Substitutions at the interface of a minibinder against ThiS

The starting design is a 79-residue minibinder that rests its first and third helices on the bacterial thiamine biosynthesis protein ThiS and pairs a short strand with the target's last strand.

Target sequence: MRITVNGKQEDIKLARPTIADLLTQYSLQEKTVIIEANGEIIPKESLSSTHLKEGDRLEIVQFVGGG

Starting binder sequence: SRARLRRMVRLNSRIGRNLIKAYPGQKRLTRKARKALKKIKKAPTEETLQELEHVMAEFIVFMTGNKGVDPAGAEVRVQ

A model of the two together, with the target as the first chain:
């Protein structure tokens, strides 16, 4: 399936990926990110139960300390 | 770079507004976020951007229960 992540189109080869699956593929930790999907903030509790769909738009905002 | 600053201001402002909508019962955090959004709208600078990023890091701590994130030193990265 094809989705948009931070303004860039991504081809996702997983069969029924969740947002949590995508974060794992990017080597991002849930505790360091805010996820907005199609204009909605996705709470941490919903990341592993929120499935991606063809054409979804995600903004992944990572917060890191210092520098 | 001023282009990077403008992009980060736009992104953080949008996310900040959506966080306020998502957590209306968090009066302390939403008050801080509104104040930071007002400042950055008035003067989009590295300082006002950092202040907004700090509030958003506080939202991450709240949302995740993660006390390892230091809001004072937080920076936003877009992949």
């Amino acid at each position: 399936m094809r989705i948009t992540v931070n303004g860039k189109q991504e081809d996702i080869k997983l069969a029924r990926p969740t947002i949590a699956d995508l974060l794992t593929q990017y080597s991002l930790q849930e505790k360091t990110v805010i996820i907005e999907a199609n204009g909605e903030i996705i709470p941490k509790e919903s990341l592993s139960s929120t499935h991606l769909k063809e054409g979804d738009r995600l903004e992944i905002v990572q917060f890191v300390g210092g520098g | 770079s001023r282009a990077r600053l403008r992009r980060m201001v736009r992104l953080n402002s949008r996310i900040g507004r959506n966080l306020i909508k998502a957590y209306p019962g968090q009066k302390r955090l939403t008050r801080k976020a509104r104040k930071a959004l007002k400042k950055i709208k008035k003067a989009p600078t590295e300082e006002t951007l950092q202040e907004l990023e700090h509030v958003m890091a506080e939202f991450i701590v709240f949302m995740t229960g993660n006390k390892g994130v230091d809001p004072a030193g937080a920076e936003v990265r877009v992949q």

All structures and binding outcomes here are predictions, and none has been tested by experiment.

In binder helix 1, R14 forms salt bridges with target E36 and E59, I15 touches target V61, and L19 lies against target I34 and I41. Helix 3 places A57 and I60 on target F63, while the backbones of binder E75 and R77 hydrogen bond to target V64 and Q62. Each step alters the binder and is compared with the reference, the best design up to that point.

The first step, I15Q/E75V, is predicted to be deleterious. I15 offers target V61 a nonpolar surface and E75 pairs with target V64, but the variant cannot be placed reliably, so its own contacts are unknown.

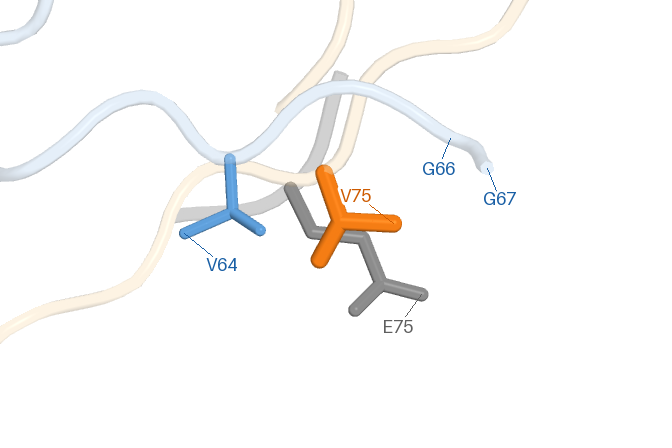
E75V near target V64, G66 and G67, with the old side chain gray, the new one orange and target residues blue. Dashes in these pictures mark polar contacts in a single prediction; the description keeps to bonds found in a majority of the models.

I15S/R77V is a poorer predicted binder. No dependable binding mode emerges, although the shorter side chains may give up the packing of I15 on target V61 and of R77 on target V64.

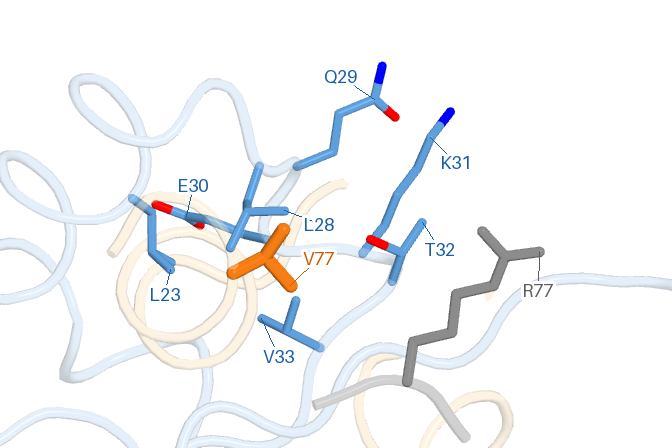
R77V, with the variant superimposed on the earlier design's pose, and target L23 and L28 to V33.

L19Y/Q79S is expected to reduce affinity. Its placement is uncertain. Tyrosine may fit poorly where L19 meets target I34 and I41, and serine may be too short to keep the hydrogen bond from Q79 to target Q62.

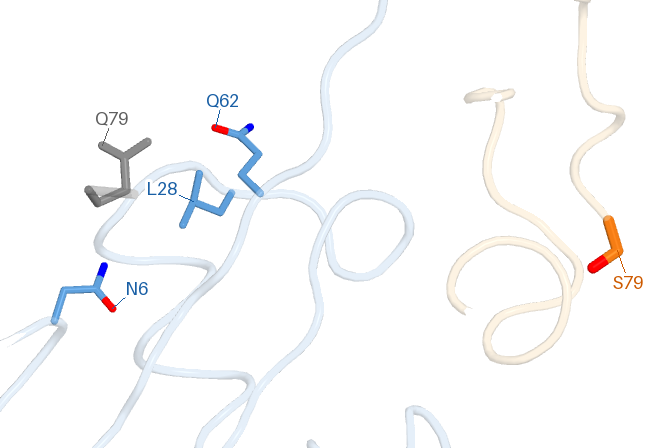
Q79S, overlaid on the earlier design's pose, with target N6, L28 and Q62.

M56L/T64S is predicted to be neutral, and the starting design remains the reference. Residue 56 only grazes target I34 either way, while serine loosens the contact that T64 makes with target K31, at no apparent net cost.

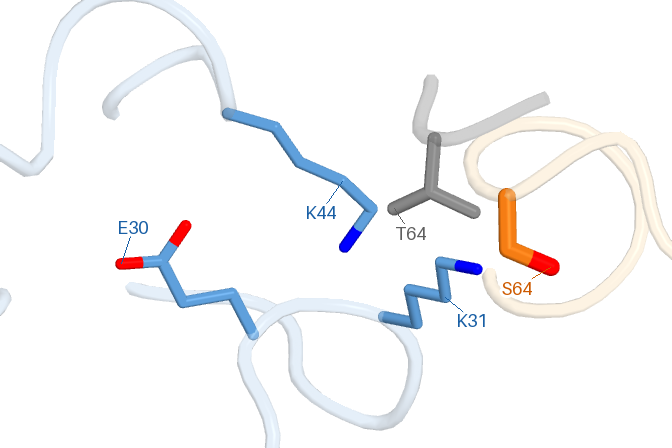
T64S beside target E30, K31 and K44.

I60M/G73Q is expected to enhance affinity greatly and becomes the reference. M60 keeps the contacts with target T32, I34 and F63 but leaves V33. Q73 gives up glycine's backbone hydrogen bond to target G66 and merely brushes the target's tail, while binder Q79 gains contact with target L28. Flexible methionine may settle better into the hydrophobic patch, but the contacts do not readily explain so large a gain, and neither substitution is tested alone.

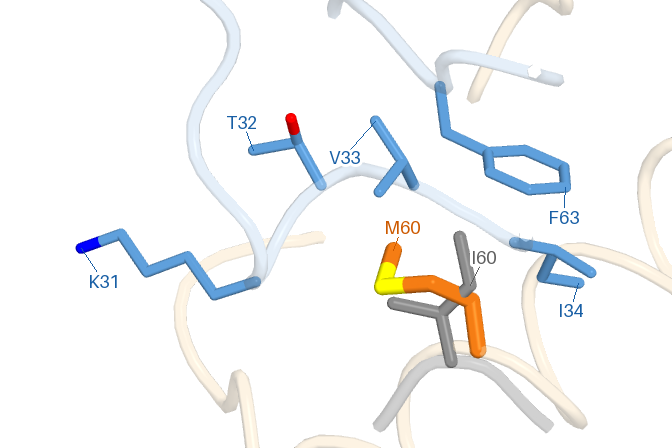
I60M among target K31, T32, V33, I34 and F63.

I15R/R77K is a far poorer predicted binder than this new reference. There, I15 rests against target E36, and R77 pairs with target Q62 and covers V64. The variant has no trustworthy placement to show whether the added charge or the shorter lysine is responsible.

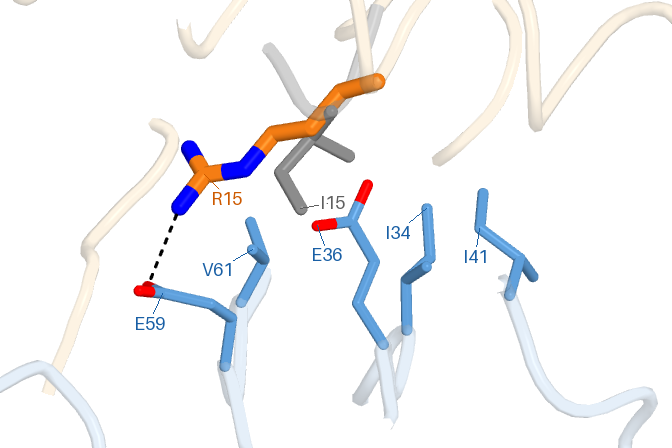
I15R with target I34, E36, I41, E59 and V61.

M56Y/E75W is predicted to be strongly deleterious. Large aromatic rings replace a methionine lying on target F63 and a glutamate paired with target V64. Crowding is plausible, but the complex is too uncertain to confirm it.

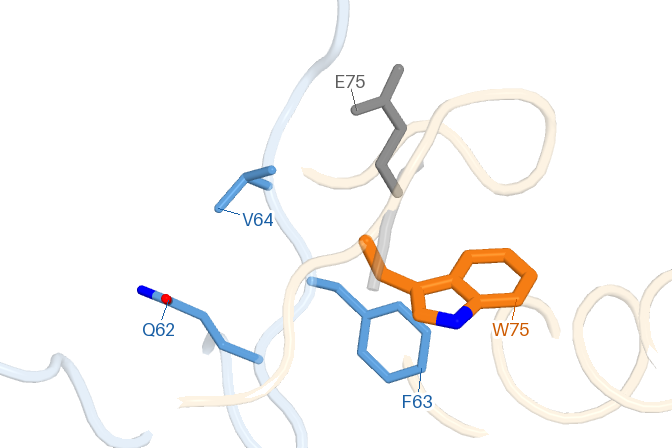
E75W beside target Q62, F63 and V64.

With I15A/E53A, the design is expected to be a much weaker binder. Alanine trims side chains that touch target E36 and, lightly, F63, respectively. Lost surface coverage could explain why no convincing complex forms.

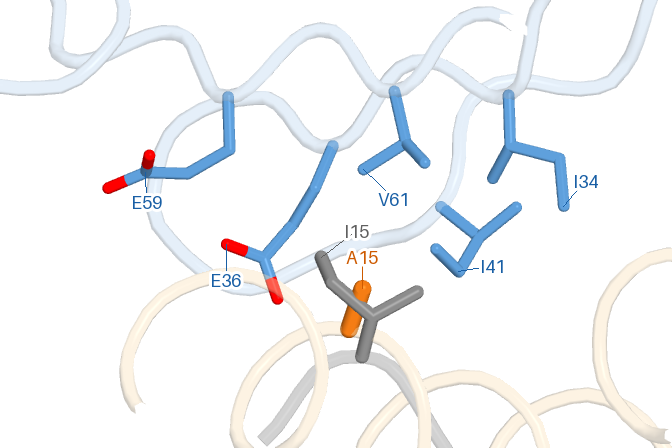
I15A with target I34, E36, I41, E59 and V61.

A57L/E75D is expected to reduce affinity. L57 still meets target F63 and D75 retains the backbone bond to target V64, but binder T64 loses a contact with target K44. The larger leucine may nudge helix 3, and aspartate generally suits strands poorly.

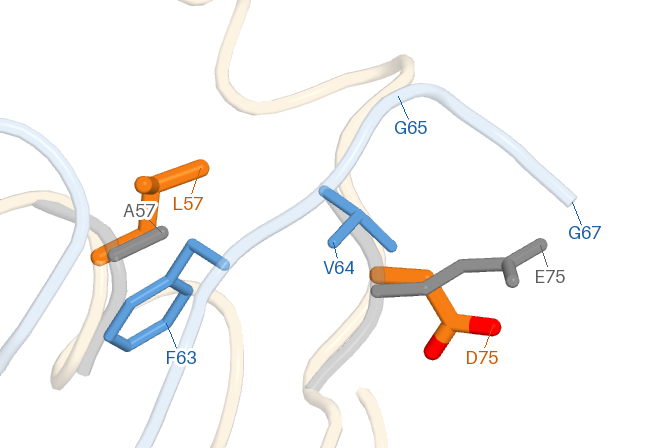
A57L and E75D near target F63, V64, G65 and G67.

F59R/V76M gives a much poorer predicted binder. F59 skims target I34, whereas R59 finds no lasting partner. M76 reaches target V61 and F63 as valine does, and binder T64 again parts from target K44. These modest changes leave the size of the effect unexplained, though losing valine's preference for strands may contribute.

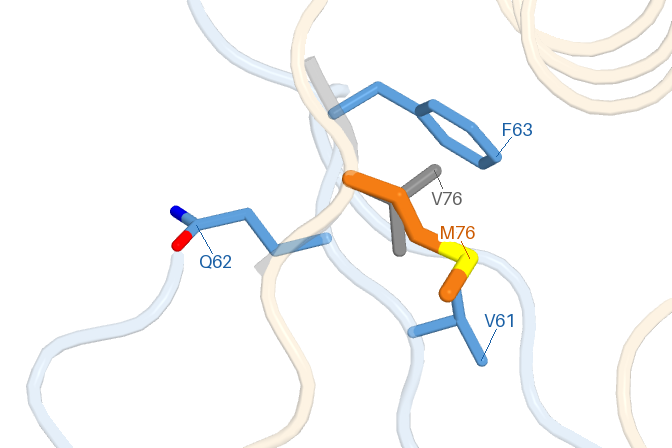
V76M against target V61, Q62 and F63.

L19A/D70L is predicted to be highly deleterious. The variant's position is unresolved, but alanine probably cannot span target I34 and I41 as L19 does. The second substitution also removes a charge from the binder loop near target G66.

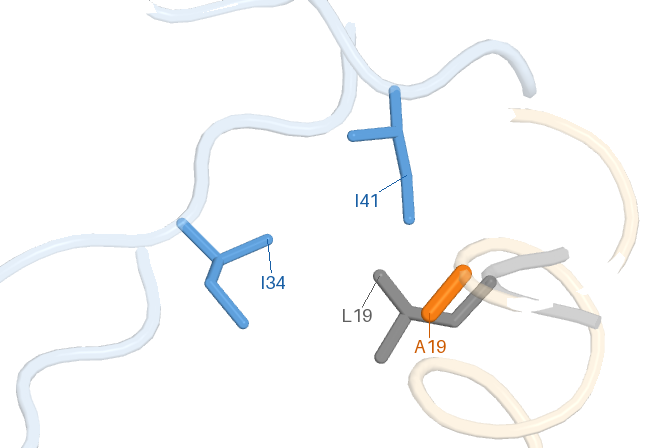
L19A beside target I34 and I41.

V69R/E75A is expected to reduce affinity sharply. Neither new residue holds a steady contact, so the light touch on target G65 and the backbone bond to target V64 disappear. Binder R14 stops packing against target E59, and binder N66 releases target K31. Since alanine can make the same backbone bonds as glutamate, this suggests a wider shift of the loop and strand.

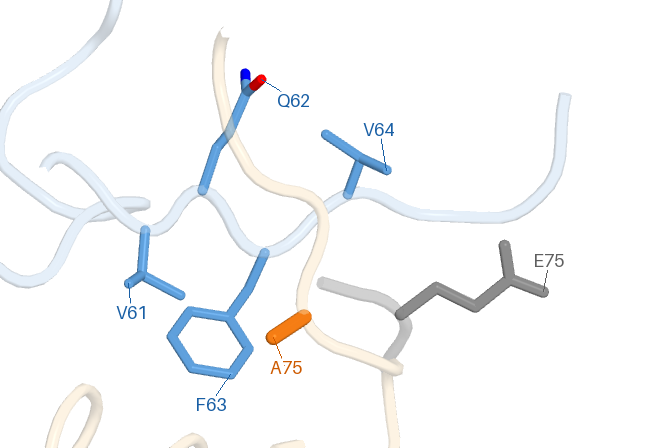
E75A alongside target V61 to V64.

M60L/Q73Y is expected to leave affinity about unchanged and is not retained. Leucine covers target T32, I34 and F63 as methionine does and adds V33, while tyrosine stays as peripheral as glutamine. Binder T64 loses its hydrogen bond to the backbone of target K31. Both substituted positions appear to tolerate some variety.

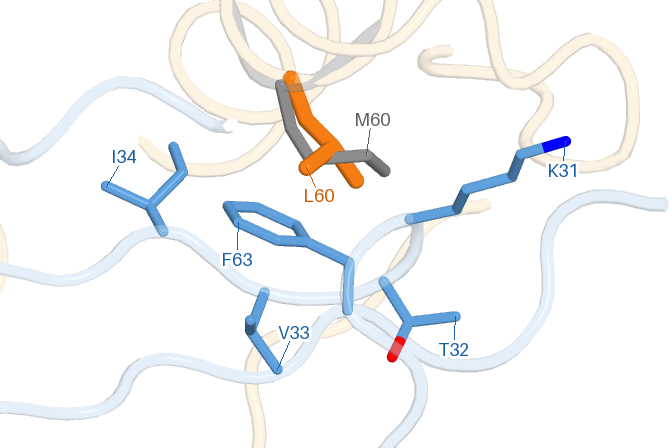
M60L among target K31, T32, V33, I34 and F63.

V69F/Q73K is predicted to be beneficial and is carried forward, with M60, as the reference. Where valine only skirts target G65, F69 lies against target F63, V64 and G66, and binder M63 gains contact with target I34. K73 remains marginal, like glutamine. The ring's broader nonpolar surface is a plausible explanation, although its effect is not separated from the lysine's.

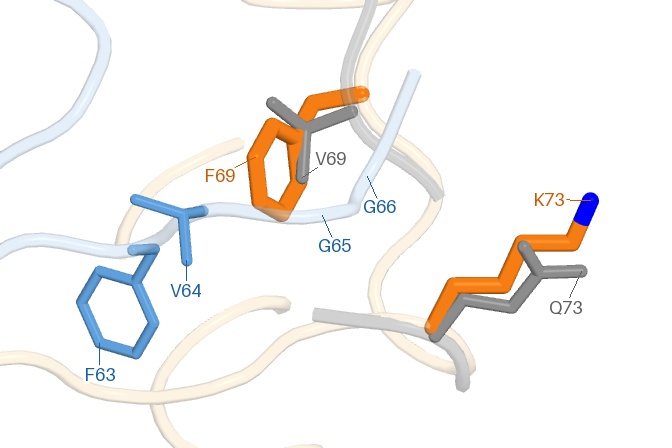
V69F and Q73K beside target F63 to G66.

I15R/M56V is expected to be a weaker binder. R15 forms a salt bridge with target E36 and touches V61, replacing isoleucine's packing against target E36 and E59, and V56 still reaches target F63. Binder M60 gains target V33, but binder L11 and T64 lose target E59 and K44, respectively. The new bridge may add little because binder R14 already engages the same glutamate.

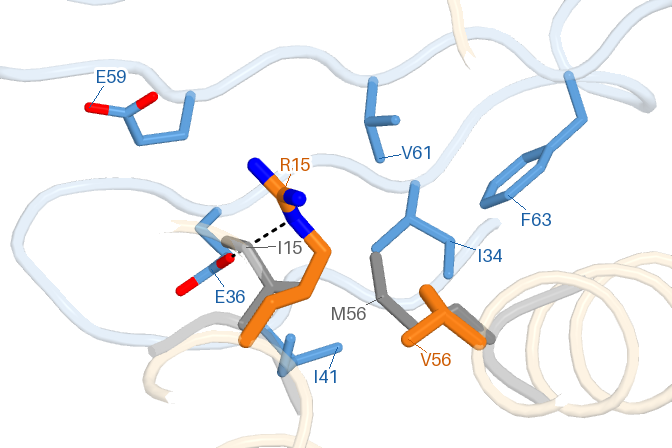
I15R and M56V with target I34, E36, I41, E59, V61 and F63.

N66D/G68E is predicted to be deleterious. N66 donates a hydrogen bond to the backbone of target K31, which charged aspartate cannot do, and D66 scarcely reaches that residue. Binder T64 loses its bond to the same backbone, while E68, like glycine, only brushes target G66 and G67. The lost bonds are a likely cause.

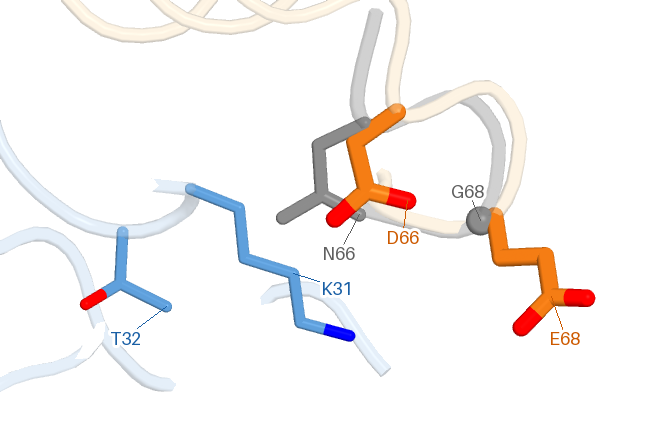
N66D and G68E, with target K31 and T32.

L19K/V76T is a poorer predicted binder. K19 abandons target I34 and I41, plausibly because a charge is ill suited to those isoleucines, while T76 keeps valine's contacts with target V61 and F63. Binder L11 and R14 lose target E59, including the salt bridge, and new contacts from binder R7 to target V61 and binder Q79 to target Y26 apparently do not compensate.

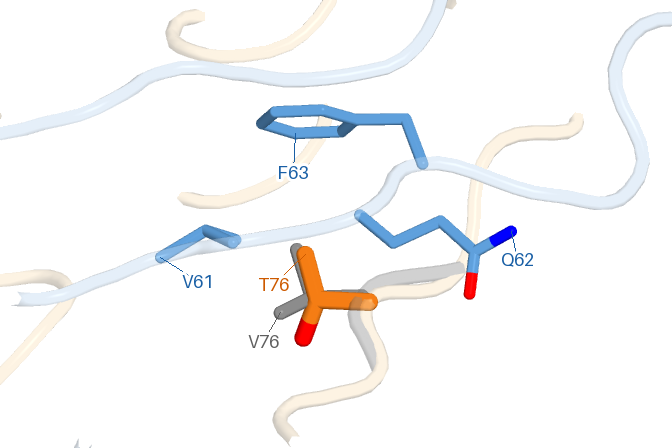
V76T against target V61, Q62 and F63.

The best design overall carries I60M/V69F/G73K. It is a far better predicted binder than the start, and its interface is modelled with confidence.

Final binder sequence: SRARLRRMVRLNSRIGRNLIKAYPGQKRLTRKARKALKKIKKAPTEETLQELEHVMAEFMVFMTGNKGFDPAKAEVRVQ

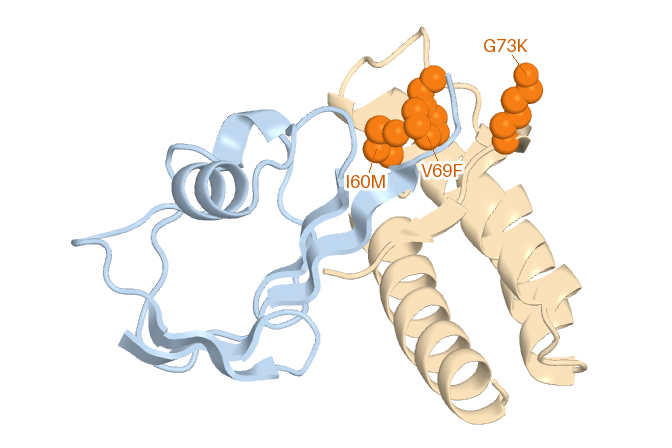
The final complex, with the target pale blue, the binder pale orange and the side chains that differ from the start as orange spheres.

The predictions favor a binder that covers target I34, I41, V61 and F63 with nonpolar side chains: leucine at 19, methionine or leucine at 60, valine at 76 and an aromatic ring at 69, with a small residue at 57 and isoleucine at 15. Around this core they favor polar anchors, namely binder R14 against target E36 and E59, hydrogen bond donors at binder 64 and 66 facing the backbone of target K31, and binder residues 75 to 77 paired with the target strand. Binder position 73 appears permissive. Because every substitution comes paired with another, the cautions are provisional, but the predictions disfavor small, polar or charged residues at binder 15 and 19, added acidic residues at 66 and 68, and changes within the strand, even conservative ones.